The nanobody covered an aspartate-rich surface of a halobacterial output domain-containing protein, where acidic loops lay alongside small nonpolar patches of leucine, valine and proline. All structures and outcomes were computed, and none was measured in the laboratory.

Target sequence: MSFEKFDDAGSERGRPPGSDPMVSLRKSGSIGINRPALSAYFENDDGAIMYYDADDDQIGIEPVADNEADDAAYSVTKTDSGGTIAPKTFLERYDLVPDVTTQFDPRHDDEEGLVVVDLDDPMGTHGSAEDGGDEDGAE

Starting nanobody: EVQLVESGGGVVQPGGSLRLSCVASRITVSKHRMAWYRQTPGNQRDWLATIYRSGITIYADSVKGRFTVSRDNAKNTVYLQMNSLRPEDTALYYCRDRKDGYWGQGTLVTVSS

Backbone model:
């Protein structure tokens, strides 16, 4: 074949579409997990336990193998496009249902065994995010 | 007790501009998600814009391109710059600390000829 495969399409930051883990906090009260995040963090797990860290404004998601083994676990519904958790009671309890569906880059905290979503650091290209939100003090 | 005090509302003609201020006490605005809402009589509060701790801003479609949220960390103040104002922008405007859930008391904006 004389054609070369191009696998770096459309990435302004060197990030191919669909290759990075992403977690979506939806206005409906569900959490979307894209395919890369599902593979990285929930490959063999069908449940999730939800945690909230109010001091740092972070959600922790603990993957668990069987959502019926713990009453606190929510199901992780898996499809070809990714996964969904419907933790509406958890989100409402802590007033975390977002004003608009918001996307995040998750990280994994190996010591806690949690997928961590920092609610103060949404992806920079989601919605109408703009540079220079700070005015800085007049110095 | 946390206080959020909005100001800068008033009467303005269509096409005009206003800048709203939200001065906070007992919280540091740069460490909290801060947001603006508005409310017309008989309706729920509508979300307008959010500024995140990181400085990233997001907007409702109805105000994108006309409204800008910003903050001045030295003054512990969040701003809403409103340009190209329309009669449907007439409302009571509130700021909110989205981390702890505090609301201000609101400032009235009236857009009329």
């Amino acid at each position: 074949m004389s054609f070369e495969k191009f696998d770096d399409a459309g990435s302004e930051r060197g990030r191919p579409p669909g290759s990075d883990p992403m977690v979506s906090l939806r206005k409906s009260g569900s959490i979307g997990i894209n395919r890369p995040a599902l593979s990285a963090y929930f490959e063999n797990d069908d449940g999730a336990i939800m945690y909230y860290d109010a001091d740092d404004d972070q959600i922790g998601i603990e993957p668990v193998a069987d959502n019926e083994a713990d009453d606190a676990a929510y199901s992780v519904t898996k499809t070809d496009s990714g996964g969904t958790i419907a933790p509406k009671t958890f989100l409402e309890r802590y007033d975390l249902v977002p004003d608009v569906t918001t996307q995040f880059d998750p990280r994994h905290d190996d010591e806690e065994g949690l997928v961590v979503v920092d609610l103060d650091d949404p992806m920079g290209t989601h919605g109408s995010a703009e540079d220079g939100g700070d005015e800085d003090g007049a110095e | 007790e946390v206080q959020l005090v909005e100001s800068g509302g008033g009467v303005v003609q269509p096409g005009g501009s206003l800048r709203l201020s939200c001065v906070a006490s007992r919280i540091t605005v740069s460490k909290h998600r801060m947001a603006w809402y508005r409310q017309t009589p008989g309706n729920q509060r509508d979300w307008l814009a959010t500024i995140y701790r990181s400085g990233i801003t997001i907007y409702a479609d109805s105000v994108k391109g006309r409204f800008t949220v910003s903050r001045d960390n030295a003054k512990n103040t969040v701003y809403l710059q409103m340009n190209s104002l329309r009669p449907e922008d007439t409302a009571l405007y509130y700021c909110r600390d989205r981390k702890d859930g505090y609301w201000g008391q609101g400032t009235l904006v009236t857009v009329s000829s």

Numbering runs sequentially along each chain rather than following an antibody scheme. Every swap was made in the binder, and each mutant was built from and compared with the current lead, initially the starting nanobody.

Mutant p.Ser54Arg/p.Arg98Tyr was predicted to bind much worse. In CDR3, Arg98 had formed salt bridges with target Asp95 and Asp99 and hydrogen bonds to the backbone of Asp95 and Val97, whereas CDR2 Ser54 only grazed target Asp120. The mutant could not be placed reliably. Losing a positive charge in this acidic loop was a likely cause, although the swaps were not separated.

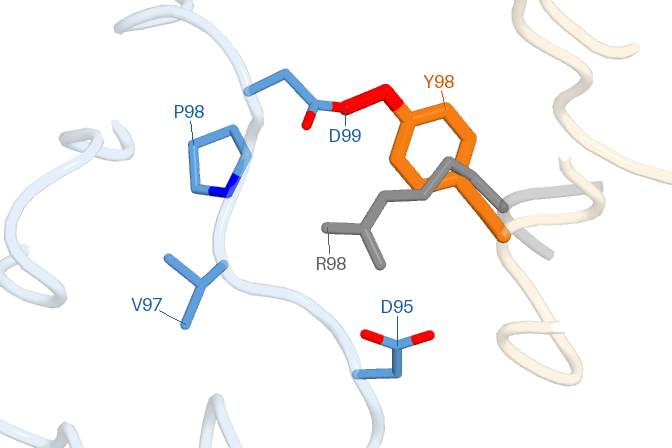
Swap p.Arg98Tyr near target Asp95, Val97 and Asp99, with the old side chain gray, the new one orange and target residues blue. Each close-up shows one of several predicted models, with close polar atoms joined by dashes; only those that persist from model to model count as bonds in the text.

For p.His32Asn/p.Tyr52Trp, predicted binding was far worse, and no dependable complex emerged. His32 in CDR1 had no stable contact, but binder Tyr52 in CDR2 had rested against target Leu119, Asp120 and Pro122. The larger indole may have fitted this patch poorly.

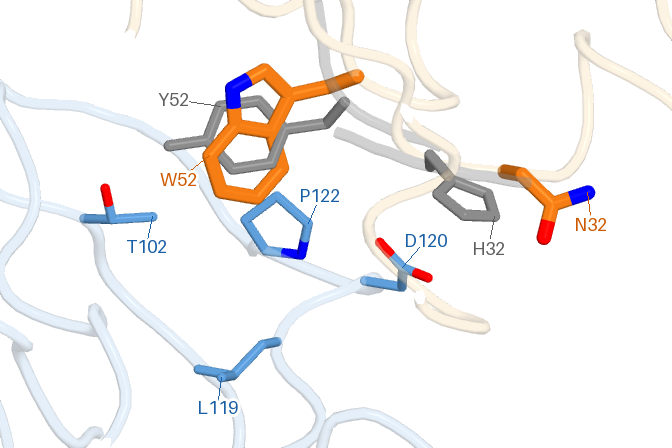
Swaps p.His32Asn/p.Tyr52Trp with target Leu119, Asp120 and Pro122.

Mutant p.His32Trp/p.Tyr52Gln was also predicted to bind much worse, again with uncertain placement. Glutamine lacks the flat ring that tyrosine had laid against target Leu119 and Pro122. Both results suggested a preference for tyrosine, though position 32 changed each time.

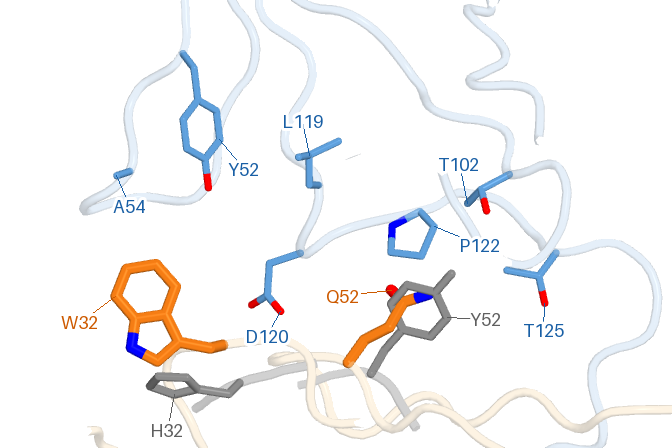
Swaps p.His32Trp/p.Tyr52Gln with target Leu119, Asp120, Pro122 and Thr125.

With p.Arg53Lys/p.Lys99His, predicted binding was essentially unchanged. Lys53 in CDR2 kept arginine's packing against target Asp120, hydrogen-bonded to that residue through its own main chain, and reached the backbone of target Asp55. In CDR3, His99 replaced faint contacts with target Ala54, Asp55 and Asp57 by a hydrogen bond to the Ala54 backbone. These bonds brought no net benefit, and the lead was retained.

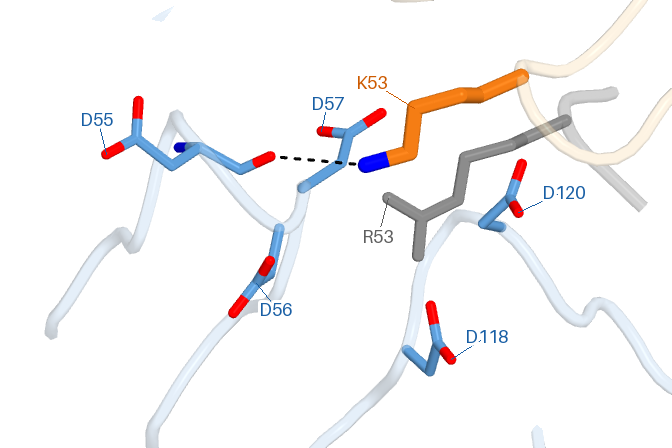
Swap p.Arg53Lys among target Asp55, Asp57, Asp118 and Asp120.

Mutant p.Arg53Ser/p.Ile56Val was predicted to bind much better and became the current lead. Ser53 still touched target Asp120, and Val56, also in CDR2, kept the contact with target Pro122 while giving up Ala129. Neighboring binder Ser54 gained a main-chain hydrogen bond with target Asp120, and both packed against and hydrogen-bonded to Asp121. The smaller side chains may together have let CDR2 settle closer.

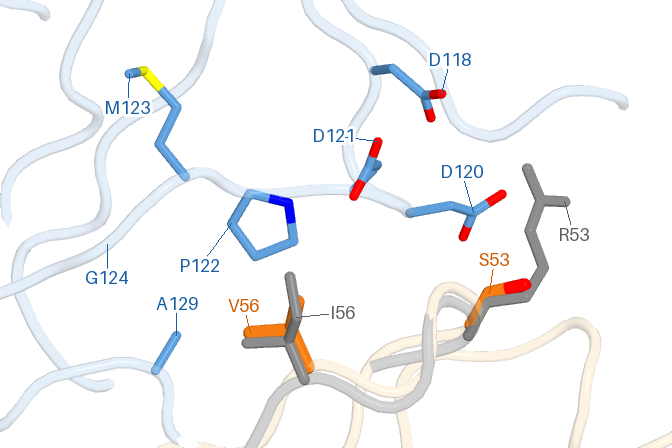
Swaps p.Arg53Ser/p.Ile56Val with target Asp120, Asp121, Pro122 and Ala129.

On its own, p.Arg33Asn was predicted to bind far worse, leaving no credible binding mode. Arg33 in CDR1 had formed a salt bridge with target Asp57 and packed against Leu119. Short, neutral asparagine presumably could replace neither the charge nor the reach.

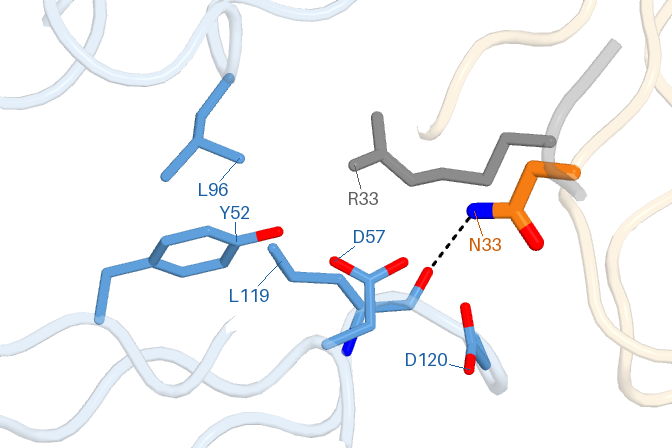
Swap p.Arg33Asn near target Asp57 and Leu119.

Predicted binding was much worse for p.Ile58Thr/p.Lys99Pro, which could not be positioned with confidence. Ile58 in CDR2 had only brushed target Val100, Thr102 and Thr125, while Lys99 lay against target Asp57 in this lead. Proline removed a positive charge and may have distorted the backbone beside binder Arg98, but threonine could also have contributed.

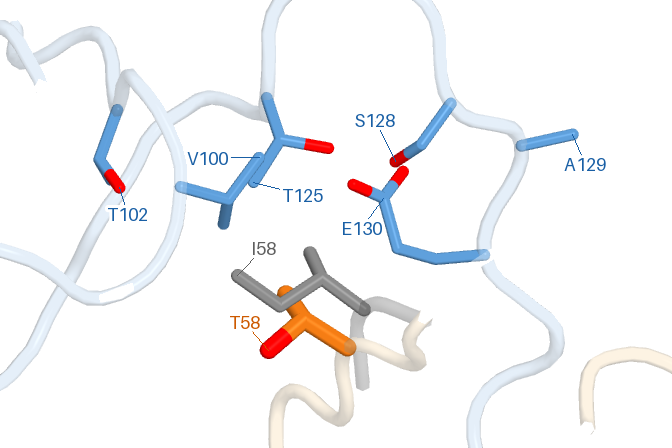
Swap p.Ile58Thr near target Val100, Thr102 and Thr125.

Mutant p.Ser53Arg/p.Val56Gln was predicted to bind much worse. The restored arginine formed a salt bridge with target Asp118, but Gln56 merely skimmed target Pro122 and nearby residues. The binder shifted, and its framework gained contacts with target Gly133 and Glu135, while Ser54 lost its bonds to target Asp120 and Asp121. The added salt bridge apparently could not compensate for the displaced CDR2.

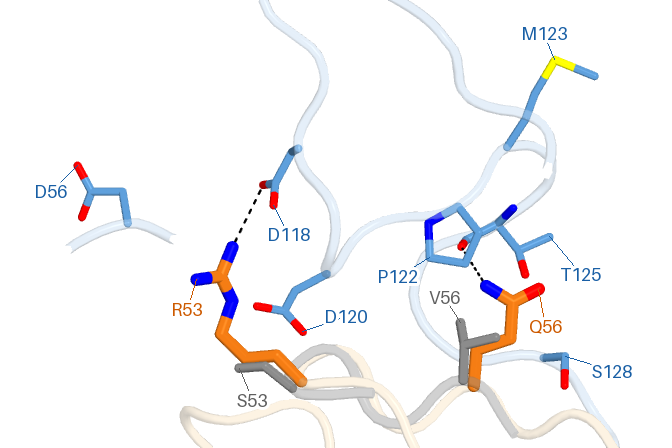
Swaps p.Ser53Arg/p.Val56Gln with target Asp118, Asp120, Pro122 and Thr125.

For p.Arg33Asp/p.Ser53Thr, binding was predicted to be far worse, with no trustworthy complex. Aspartate put a negative charge where arginine had paired with target Asp57, making repulsion likely. Any effect of the extra methyl group at position 53, beside target Asp120, could not be distinguished.

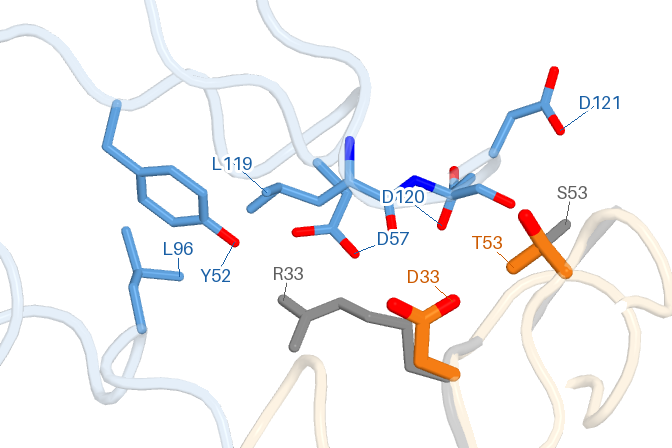
Swaps p.Arg33Asp/p.Ser53Thr laid onto the earlier design's pose, with target Asp57, Leu119 and Asp120.

Mutant p.Ser53Asp/p.Ser54Asp was likewise predicted to bind much worse, and its orientation was unresolved. The serines had sat against target Asp120 and Asp121, with Ser54 hydrogen-bonded to both. Carboxylates there would be expected to repel these aspartates, and they lack serine's donor hydroxyl.

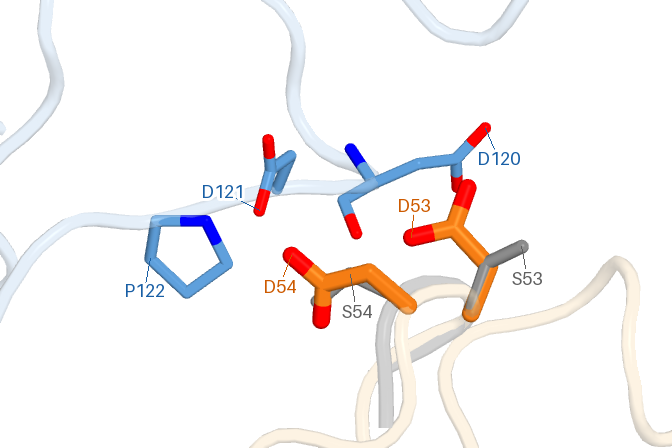
Swaps p.Ser53Asp/p.Ser54Asp laid onto the earlier design's pose, with target Asp120, Asp121 and Pro122.

With p.Ile51Tyr/p.Val56Ser, predicted binding was far worse and the binder moved on the target. Neither isoleucine nor tyrosine at CDR2 position 51 made a lasting contact, and Ser56 still touched target Pro122. Serine offers proline less nonpolar surface than valine does, but the contacts did not explain so large a loss.

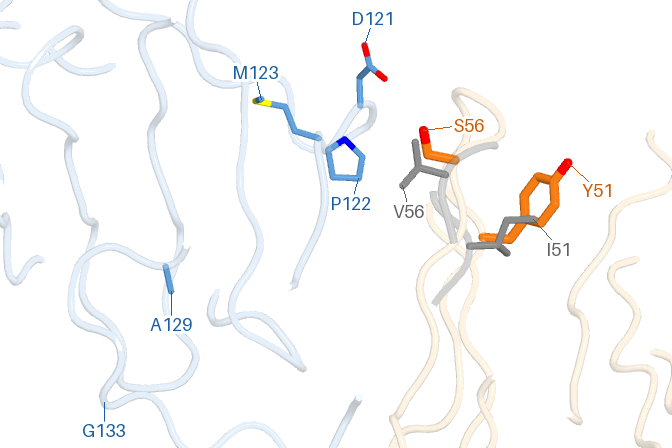
Swaps p.Ile51Tyr/p.Val56Ser with target Asp121, Pro122 and Ala129.

Mutant p.Ile51Phe/p.Lys99Arg was predicted to bind better and took over as the current lead. Unlike isoleucine, Phe51 reached target Gly127 and Ser128, small residues that leave room for a ring to lie close. Arg99 kept lysine's packing against target Asp57 and added hydrogen bonds to the backbone of Ala54 and Asp55, as suits a guanidinium group. Either swap, or both, could have supplied the gain.

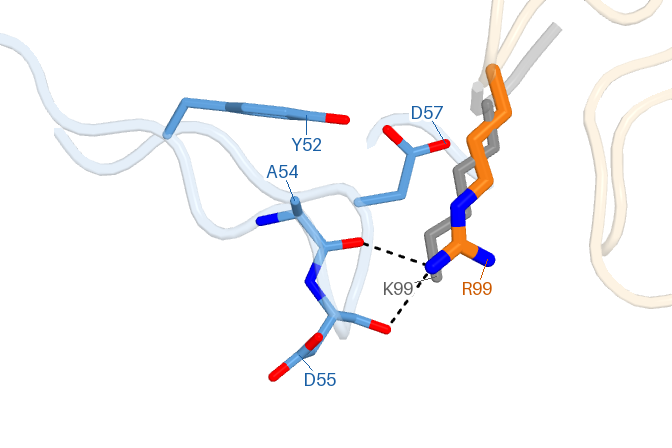
Swap p.Lys99Arg with target Ala54, Asp55 and Asp57.

Mutant p.Ser53Thr/p.Ile58Thr was predicted to bind much worse. Thr53 added a hydrogen bond to the target Asp120 backbone, but Thr58 lost the packing against target Pro122 that isoleucine made in this lead. The binder shifted, and main-chain hydrogen bonds from its Ser54, Gly55 and Thr57 to target His126, Gly127 and Thr125, respectively, disappeared. Their loss plausibly outweighed the new bond.

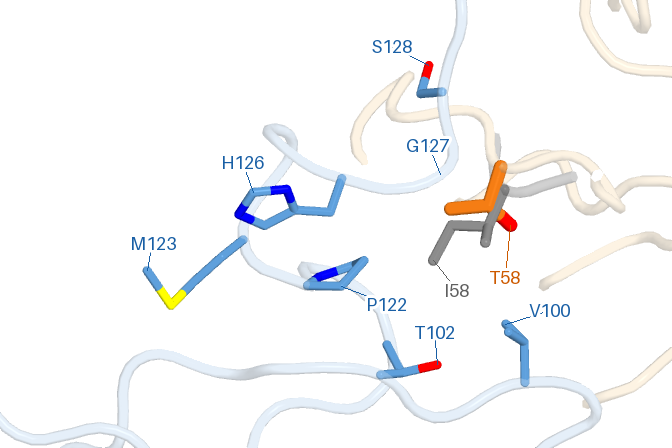
Swap p.Ile58Thr near target Thr102, Pro122, His126 and Gly127.

Predicted binding was worse for p.Phe51Val/p.Gly101Asn. In CDR3, Asn101 packed against and hydrogen-bonded to target Asp95, which glycine had scarcely reached. However, Val51 lost the ring's contacts with target Gly127 and Ser128, and binder Ser54 lost its bond to target His126. This was consistent with a useful role for Phe51, although asparagine may have carried its own cost.

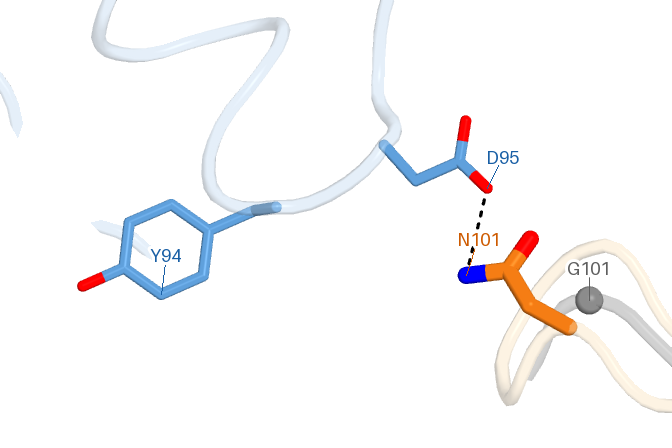
Swap p.Gly101Asn beside target Tyr94 and Asp95.

The single swap p.Ile58Gln was predicted to bind better and became the current lead. Glutamine traded packing against target Pro122 for a hydrogen bond to target Thr102, and binder Phe51 extended its contact to target Ala129. The longer polar side chain apparently reached a partner that isoleucine could not bond with and that Thr58 had not engaged.

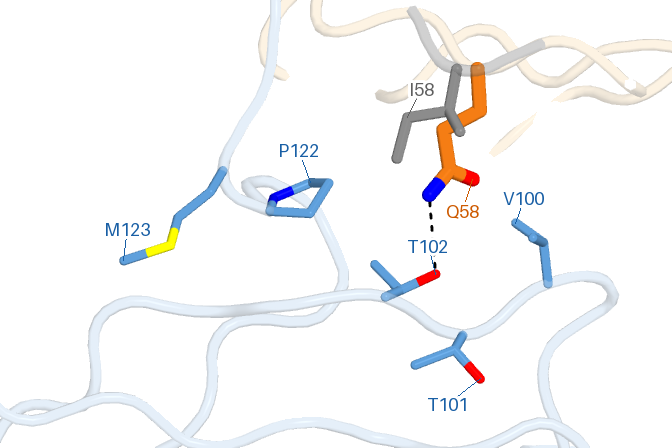
Swap p.Ile58Gln with target Val100, Thr102 and Pro122.

This last lead, p.Ile51Phe/p.Arg53Ser/p.Ile56Val/p.Ile58Gln/p.Lys99Arg, was the best design overall. Its interface was modelled with confidence, and it was predicted to bind much better than the starting nanobody.

Final nanobody: EVQLVESGGGVVQPGGSLRLSCVASRITVSKHRMAWYRQTPGNQRDWLATFYSSGVTQYADSVKGRFTVSRDNAKNTVYLQMNSLRPEDTALYYCRDRRDGYWGQGTLVTVSS

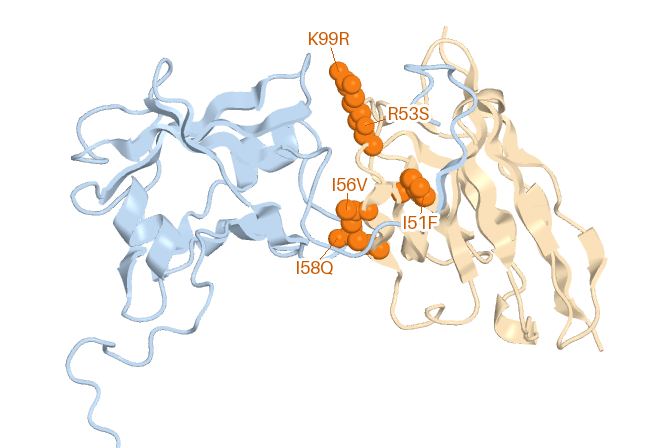
The final complex, with the target pale blue, the binder pale orange and side chains that differ from the start as orange spheres.

Overall, the predictions favored positive charge at specific acidic sites: binder Arg33 against target Asp57, Arg96 and Arg98 against Asp95, Arg98 also against Asp99, and Arg99 beside the backbone of Ala54 and Asp55. Only Arg33 was tested alone. Framework Tyr37 and Trp47, which were never varied, covered target Asp99 and Val100.

In CDR2, the predictions favored small, neutral serines at 53 and 54 against target Asp120 and Asp121, Tyr52 and compact Val56 against Pro122, Phe51 over Gly127 to Ala129, and Gln58 reaching Thr102. This arrangement accompanied main-chain hydrogen bonds from CDR2 and from framework Arg71 and Asn73 to the target stretch between Thr125 and Glu130. They disfavored removing Arg33 and, with the caveat that these swaps came in pairs, replacing Arg98 or Tyr52, acids at 33, 53 or 54, polar residues at 56, threonine at 53 or 58, and proline at 99. An added salt bridge or hydrogen bond did not improve predicted binding when CDR2 lost its backbone pairing with the target.